# Editing a nanobody against a CdiI immunity protein

The target is a CdiI immunity protein domain-containing protein from Pseudomonadota.

Target sequence: MSRYDGRPFLRLLDCYVLDAIGHLDDLQRGALEAMEPNLASTFGVDGSWTEIVADQMEFPDSFPAQVRAIWQKNVSLAQDHGTAIDPYEFVLAFVNDNFPDAVV

Starting nanobody, numbered sequentially along the chain: QVQLVESGGGLVQAGGSLRLSCAASGRTFGVSVTAWFRQAPGKEREFVAAVFFYGVPLYADSVKGRFTISRDNAKNTVFLQMNSLKPEDTAVYYCAAKGFSIDYDDESEYRYWGQGTQVTVSS

Backbone model:
């Protein structure tokens, strides 16, 4: 998996955005929650995995709602054109577009 | 470092057609939206059309029904088919690219820009 090789935080960031748009499933969520003690130790920050990502990225509390609004706008545009957007493709594109340093 | 190169401009009589191309090269990560803007002499640059990597188009009201934007992801190329051209379509046409957002007609949001291609529509 070359995208995440040497980039454990990028996986968390992708999952954070996927969660913000409402497409993180229960299996993925459970796995991330089980990792929280290791994540807290690694990053030196107590909290849920989402709080750790927000802290490391310095995201404001409003950021998940902002991401969801962007997602919803683009879903509406796609629906008006008779098509749909794959949530995973959206997340990869969004993260690549907005956080290119995390992908490098 | 993304480079955008426009082509296909030229001189055409009113009522005629042209097809513009915008070829992207270099690192094309992070450019999920490609748009055309145009600038007529003495005017501010204005939005013409945009297309998302999944093919959905947006158009300025002044070109709806006459222009068609499309995208070939395999070739990293965006096209603008311009039909029923009018003298007021005369402008330099610029290709630009950016990521997802709420608003796509705001030129200040576009990170990458081409050099432009001249379109001249004679009466």
């Amino acid at each position: 998996m070359s995208r995440y090789d040497g980039r454990p935080f990028l996986r968390l960031l992708d999952c954070y955005v996927l969660d913000a748009i409402g497409h993180l499933d229960d299996l993925q969520r459970g796995a991330l929650e089980a990792m929280e003690p290791n994540l807290a130790s690694t990053f030196g920050v107590d909290g849920s995995w989402t709080e750790i990502v927000a802290d490391q990225m310095e995201f404001p509390d409003s950021f998940p709602a902002q991401v969801r609004a962007i997602w919803q706008k683009n879903v509406s545009l796609a629906q008006d054109h008779g098509t749909a957007i794959d949530p995973y493709e959206f997340v990869l594109a969004f993260v690549n577009d907005n956080f290119p340093d995390a992908v490098v | 470092q993304v480079q955008l190169v426009e082509s296909g401009g030229g001189l055409v009589q009113a009522g005629g057609s042209l097809r513009l191309s915008c070829a992207a090269s270099g690192r094309t990560f992070g450019v999920s939206v490609t748009a055309w803007f145009r600038q007529a002499p003495g005017k501010e640059r204005e939005f013409v059309a945009a297309v998302f990597f999944y093919g959905v188009p947006l158009y300025a009201d002044s070109v709806k029904g006459r222009f068609t934007i499309s995208r070939d992801n395999a070739k990293n190329t965006v096209f603008l088919q311009m039909n029923s051209l009018k003298p007021e379509d005369t402008a330099v046409y610029y290709c630009a690219a950016k990521g997802f957002s709420i608003d796509y007609d705001d030129e200040s949001e576009y990170r990458y820009w081409g050099q432009g291609t001249q379109v001249t529509v004679s009466s």

Every structure and binding outcome here comes from computation rather than experiment.

## Round 1: G30A + Y54W

In the nanobody's CDR1, G30 makes a backbone hydrogen bond to target D97. In CDR2, Y54 hydrogen-bonds to target N74 and rests against I85.

As I read the prediction, this pair is a large loss for binding. The variant cannot be placed reliably, so the start remains the working design. Tryptophan is bulkier than tyrosine and lacks its hydroxyl, which may matter, but the edits cannot be separated.

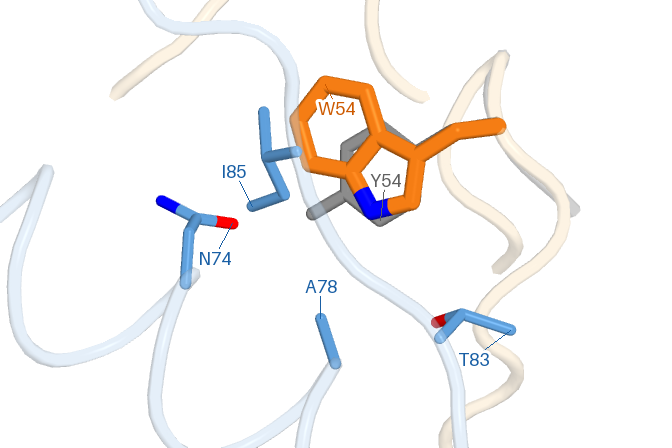
Y54W near target N74, A78, T83 and I85, with the old side chain gray, the new one orange and target residues blue. Here and below, any dashes link polar atoms that lie close in one sampled model; the text follows the consensus of the predictions, so the two can differ.

## Round 2: P57I + I102V

P57 in CDR2 lies against target H81, and I102 in CDR3 against target A69 and I70.

The variant is predicted to perform better than the working design and replaces it. The pose shifts: I57 only grazes target H81, while V102 meets K73, N74 and L77. Binder Y54 gains packing with target N74 and A78, although binder Y104 loses its hydrogen bond to N74. The benefit may come from this reseating as a whole.

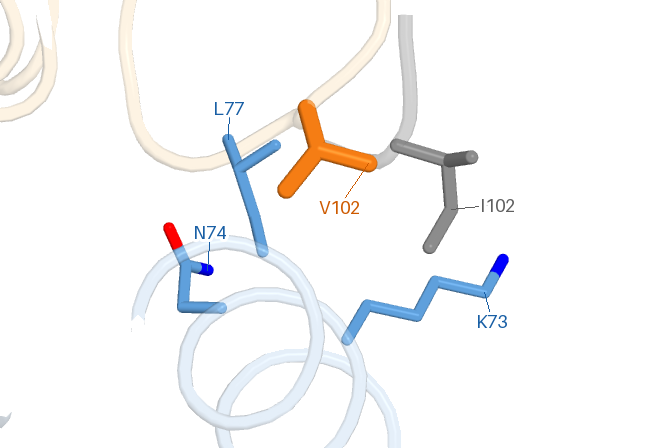
I102V near target K73, N74 and L77, with the old binder laid onto the new pose.

## Round 3: F52P + V102F

F52 in CDR2 covers target L77, while V102 touches target K73, N74 and L77.

Interaction with the target is predicted to be strongly disfavoured, and both edits are dropped. No dependable pose emerges. Proline removes an aromatic contact and constrains the backbone, making F52P a plausible but unproven cause.

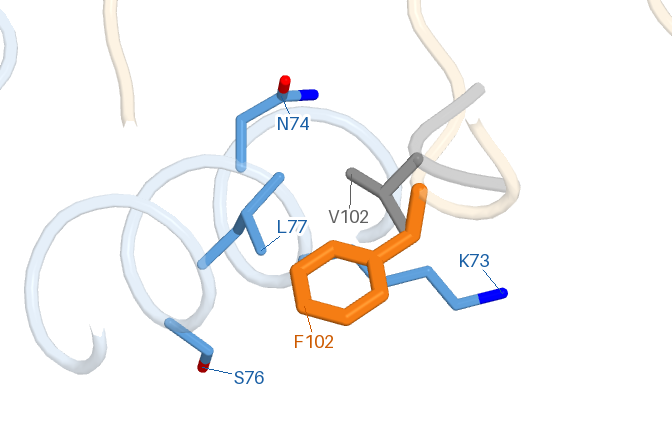
V102F near target K73, N74, S76 and L77, with the variant laid onto the earlier pose.

## Round 4: G30S + L58V

G30 now only brushes target A93, N96 and D97. L58 in CDR2 just reaches target H81.

I read this pair as a predicted gain for binding, and both edits are kept. S30 settles against the residues glycine brushed, and binder F100 gains contact with target D97. V58 remains marginal. A small polar side chain probably suits this partly polar patch, though serine is not tested alone.

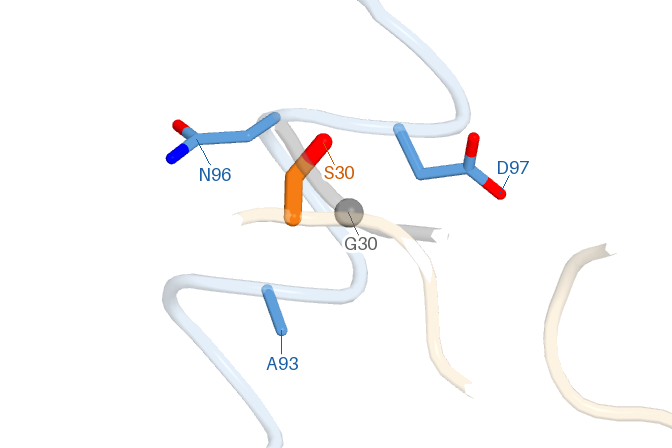
G30S beside target A93, N96 and D97.

## Round 5: R27F + F52K + R111Y

R27 in CDR1 leans on target P100, F52 covers target L77, and R111 in CDR3 forms a salt bridge with target D97.

The modelled variant performs far worse than the working design and is discarded. Its placement is uncertain. Tyrosine cannot preserve the salt bridge, and lysine brings charge to a hydrophobic contact, so several causes are plausible.

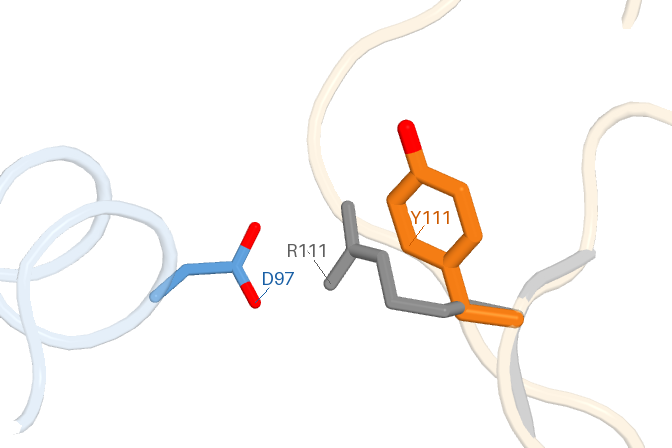
R111Y near target D97, with the variant laid onto the earlier pose.

## Round 6: F29S + E107S

Neither F29 in CDR1 nor E107 in CDR3 touches the target consistently.

With these edits, predicted interaction is strongly disfavoured, so the working design stands. The variant has no trustworthy pose, and the old contacts do not explain why.

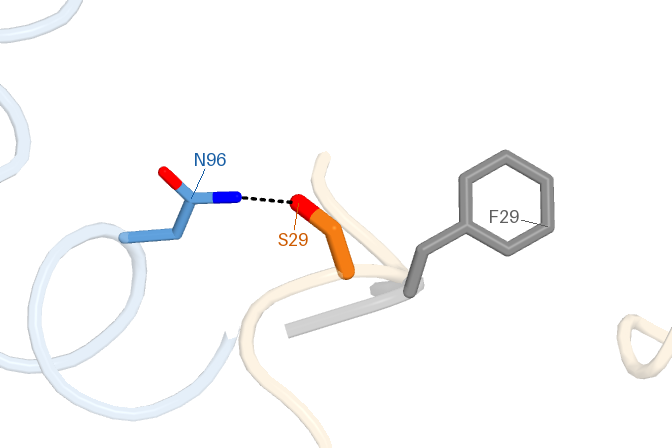
F29S near target N96.

## Round 7: F53S + S101L + E107S

F53 in CDR2 sits against target E89 and F90. S101 and E107, both in CDR3, have no lasting target contact.

To my eye, this is a large predicted loss, and it is set aside. S53 and S107 make no stable contact. L101 forms a backbone hydrogen bond to target N74, while binder F100 loses its own, along with packing against target F94 and D97. New polar links from binder Y54 to target T83, and from binder K98 and G99 to target D97, apparently do not compensate.

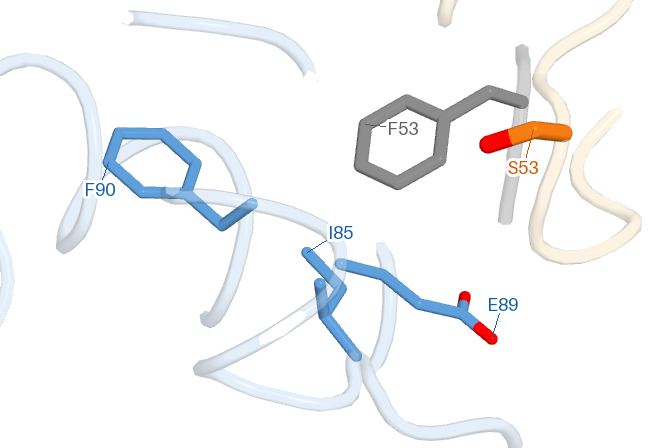
F53S near target I85, E89 and F90.

## Round 8: S101L + E107S

These CDR3 edits again replace residues without persistent target contacts, this time leaving F53 intact.

The variant is computed to perform far worse than the working design and is not kept. Neither new residue engages the target. Binder F100 gains target I70 but loses D97 and its backbone bond to N74, and binder V102 loses target K73. The edits may disturb the loop that positions these neighbours.

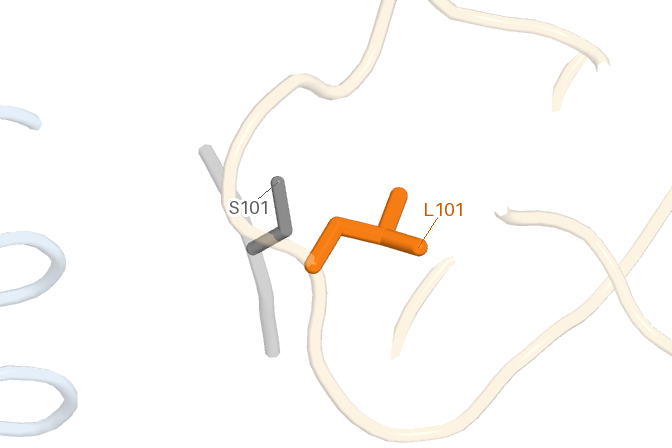
S101L, with no target residue close enough to be drawn.

## Round 9: F53W + I57Y + Y112K

F53 touches target E89 and F90, I57 skims target H81, and Y112 in CDR3 has no regular partner.

Interaction is predicted to be disfavoured, and the working design is unchanged. W53 keeps target F90 but loses E89, Y57 still only skims H81, and K112 finds no partner. The larger CDR2 rings seem to add no useful packing.

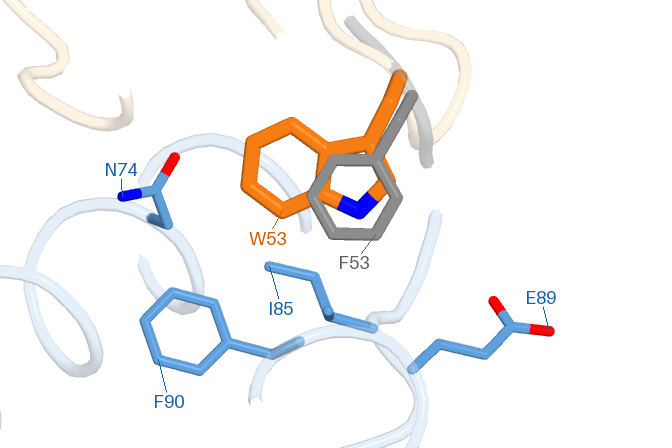
F53W near target N74, I85, E89 and F90.

## Round 10: F53S + S101L

F53's ring lies against target E89 and F90, while S101 has no consistent contact. E107 stays in place.

I take this as a large predicted loss, and the pair is dropped. S53 gives up the ring's contacts, and the backbone bond to target N74 passes from binder F100 to L101. F100 also loses target D97, and binder V102 loses N74. E107S is therefore unlikely to explain round 7 by itself.

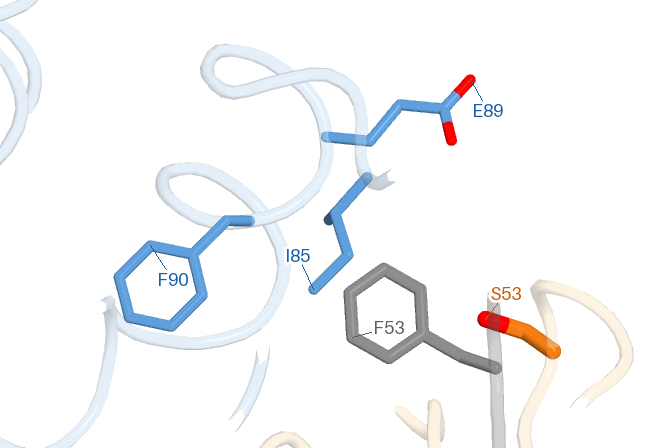
F53S near target I85, E89 and F90.

## Round 11: F29S + F53S + S101L

F29 and S101 lack stable target contacts, while F53 meets target E89 and F90.

The variant is predicted to perform far better than the working design and takes its place. S29 hydrogen-bonds to target N96, and binder R27 gains packing with N96 and V103. Binder Y54 adds a backbone bond to target T83. As before, S53 makes no lasting contact and L101 takes over the bond to target N74, while binder F100 loses target F94 and D97.

Only F29S separates this variant from round 10, so it makes the difference here, perhaps by anchoring CDR1 at target N96. Yet it accompanied a large predicted loss in round 6. An edit's value can depend on its partners.

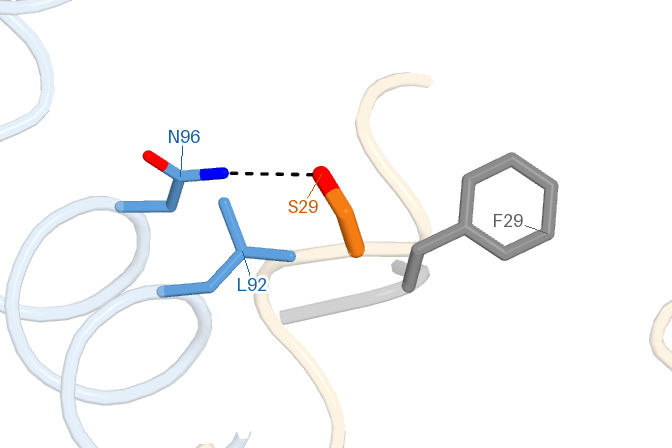
F29S near target L92 and N96.

## Round 12: F100R + R111Q

F100 in CDR3 nestles among target N74, I85, F90 and A93. R111 forms a salt bridge with target D97 and a hydrogen bond to N98.

Modelled interaction is strongly disfavoured, and neither edit is kept. No credible pose is found. Arginine puts charge into a largely hydrophobic site, while glutamine removes the charge opposite D97; either could be costly.

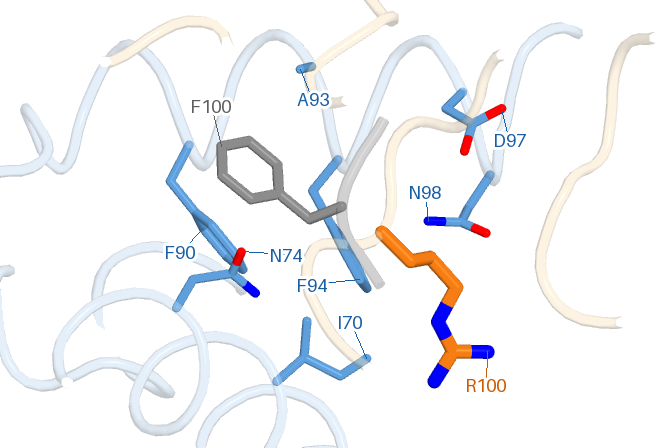
F100R near target I70, N74, F90, A93, F94, D97 and N98, with the variant laid onto the earlier pose.

## Round 13: K98R + V102F

In CDR3, K98 forms a salt bridge with target D97, and V102 touches target I70 and K73.

As I see it, this pair is a predicted non-event for binding, and the working design stays. R98 preserves the bridge and hydrogen-bonds to target N98. F102 exchanges target I70 for A69 and adds a backbone bond to K73. Phenylalanine evidently fits here, which points toward F52P in round 3, although the background has since changed.

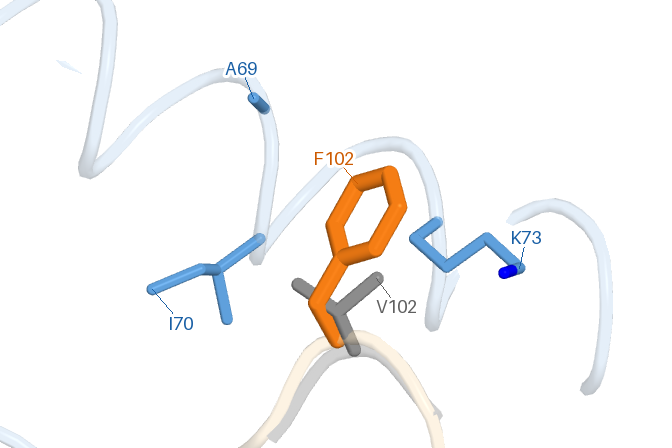
V102F near target A69, I70 and K73.

## Round 14: S30G + G99L

S30 rests against target N96 and D97. G99 in CDR3 makes a backbone hydrogen bond to target D97.

The variant is expected to perform far worse than the working design and is discarded. Its pose is unresolved. Earlier designs docked with glycine at position 30, so suspicion falls more on leucine, which may crowd the backbone's approach to D97.

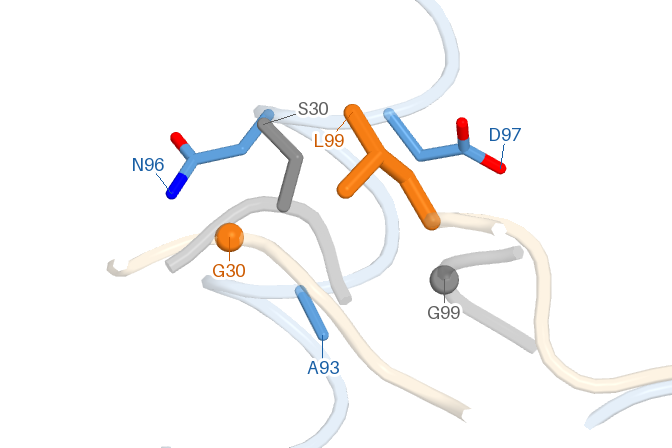
G99L and S30G near target A93, N96 and D97.

## Round 15: S29E + S30L + F100V

S29 hydrogen-bonds to target N96, S30 touches N96 and D97, and F100 contacts target N74, I85, F90 and A93.

Interaction is predicted to be strongly disfavoured, and the edits are dropped. The variant cannot be docked with confidence. Larger CDR1 side chains may crowd target N96, and valine may underfill the phenylalanine's site.

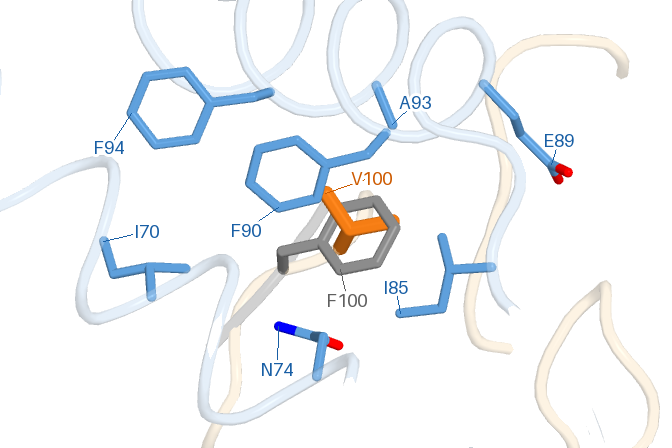
F100V near target I70, N74, I85, E89, F90, A93 and F94.

## Round 16: R27K + Y104N

R27 lies along target N96 and V103, and Y104 in CDR3 covers target L77.

My reading is a large predicted loss, so the working design stands. No reliable pose remains. Lysine keeps the charge but not arginine's flat end, and asparagine offers little hydrophobic surface; either change could weaken packing.

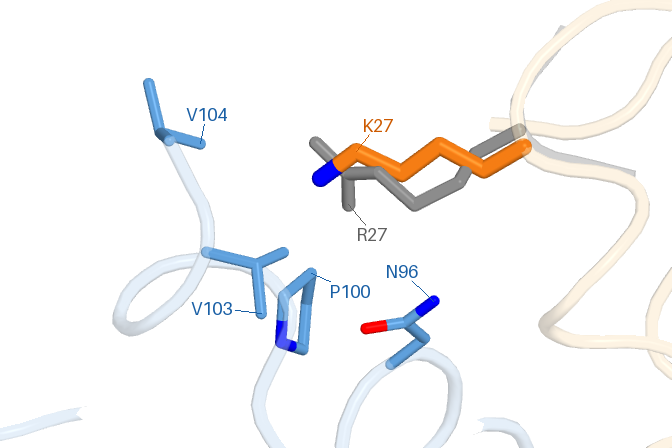
R27K near target N96, P100, V103 and V104.

## What the target wants

The best design is that of round 11, predicted to bind far better than the start, with a confidently modelled interface. It carries F29S + G30S + F53S + P57I + L58V + S101L + I102V.

Final sequence: QVQLVESGGGLVQAGGSLRLSCAASGRTSSVSVTAWFRQAPGKEREFVAAVFSYGVIVYADSVKGRFTISRDNAKNTVFLQMNSLKPEDTAVYYCAAKGFLVDYDDESEYRYWGQGTQVTVSS

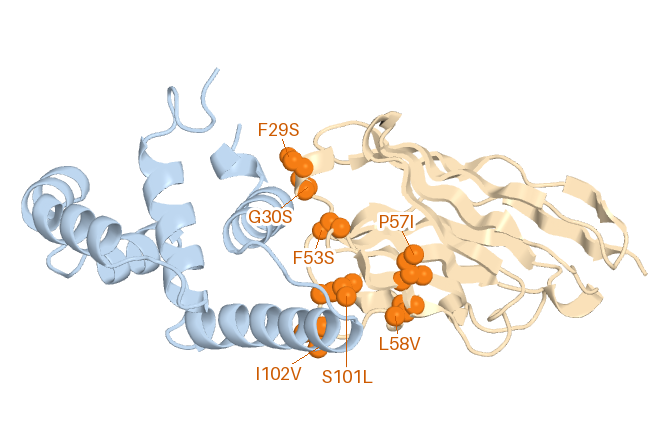
The final complex, with the target pale blue, the binder pale orange and side chains that differ from the start as orange spheres.

The predictions favor aromatic cover for the target's hydrophobic surface. Binder F100 meets target I85, F90 and A93, while binder F52 and Y104, helped by V56, cover target L77. Binder Y54 combines packing against target A78 and I85 with hydrogen bonds to N74 and T83. Position 102 appears to accept valine or phenylalanine.

They also favor complementary charges and small polar residues. Binder K98 and R111 pair with target D97, which also hydrogen-bonds to binder Y112 and the G99 backbone, and binder D103 pairs with target K73. At target N96, the preferred arrangement is serine at binder positions 29 and 30, with R27 alongside.

The predictions argue against shrinking or charging the aromatic anchors, neutralising position 111, and adding bulk at 99, though each was tried only alongside other edits. They favor keeping F29S + F53S + S101L together, since the latter two fare poorly without the first.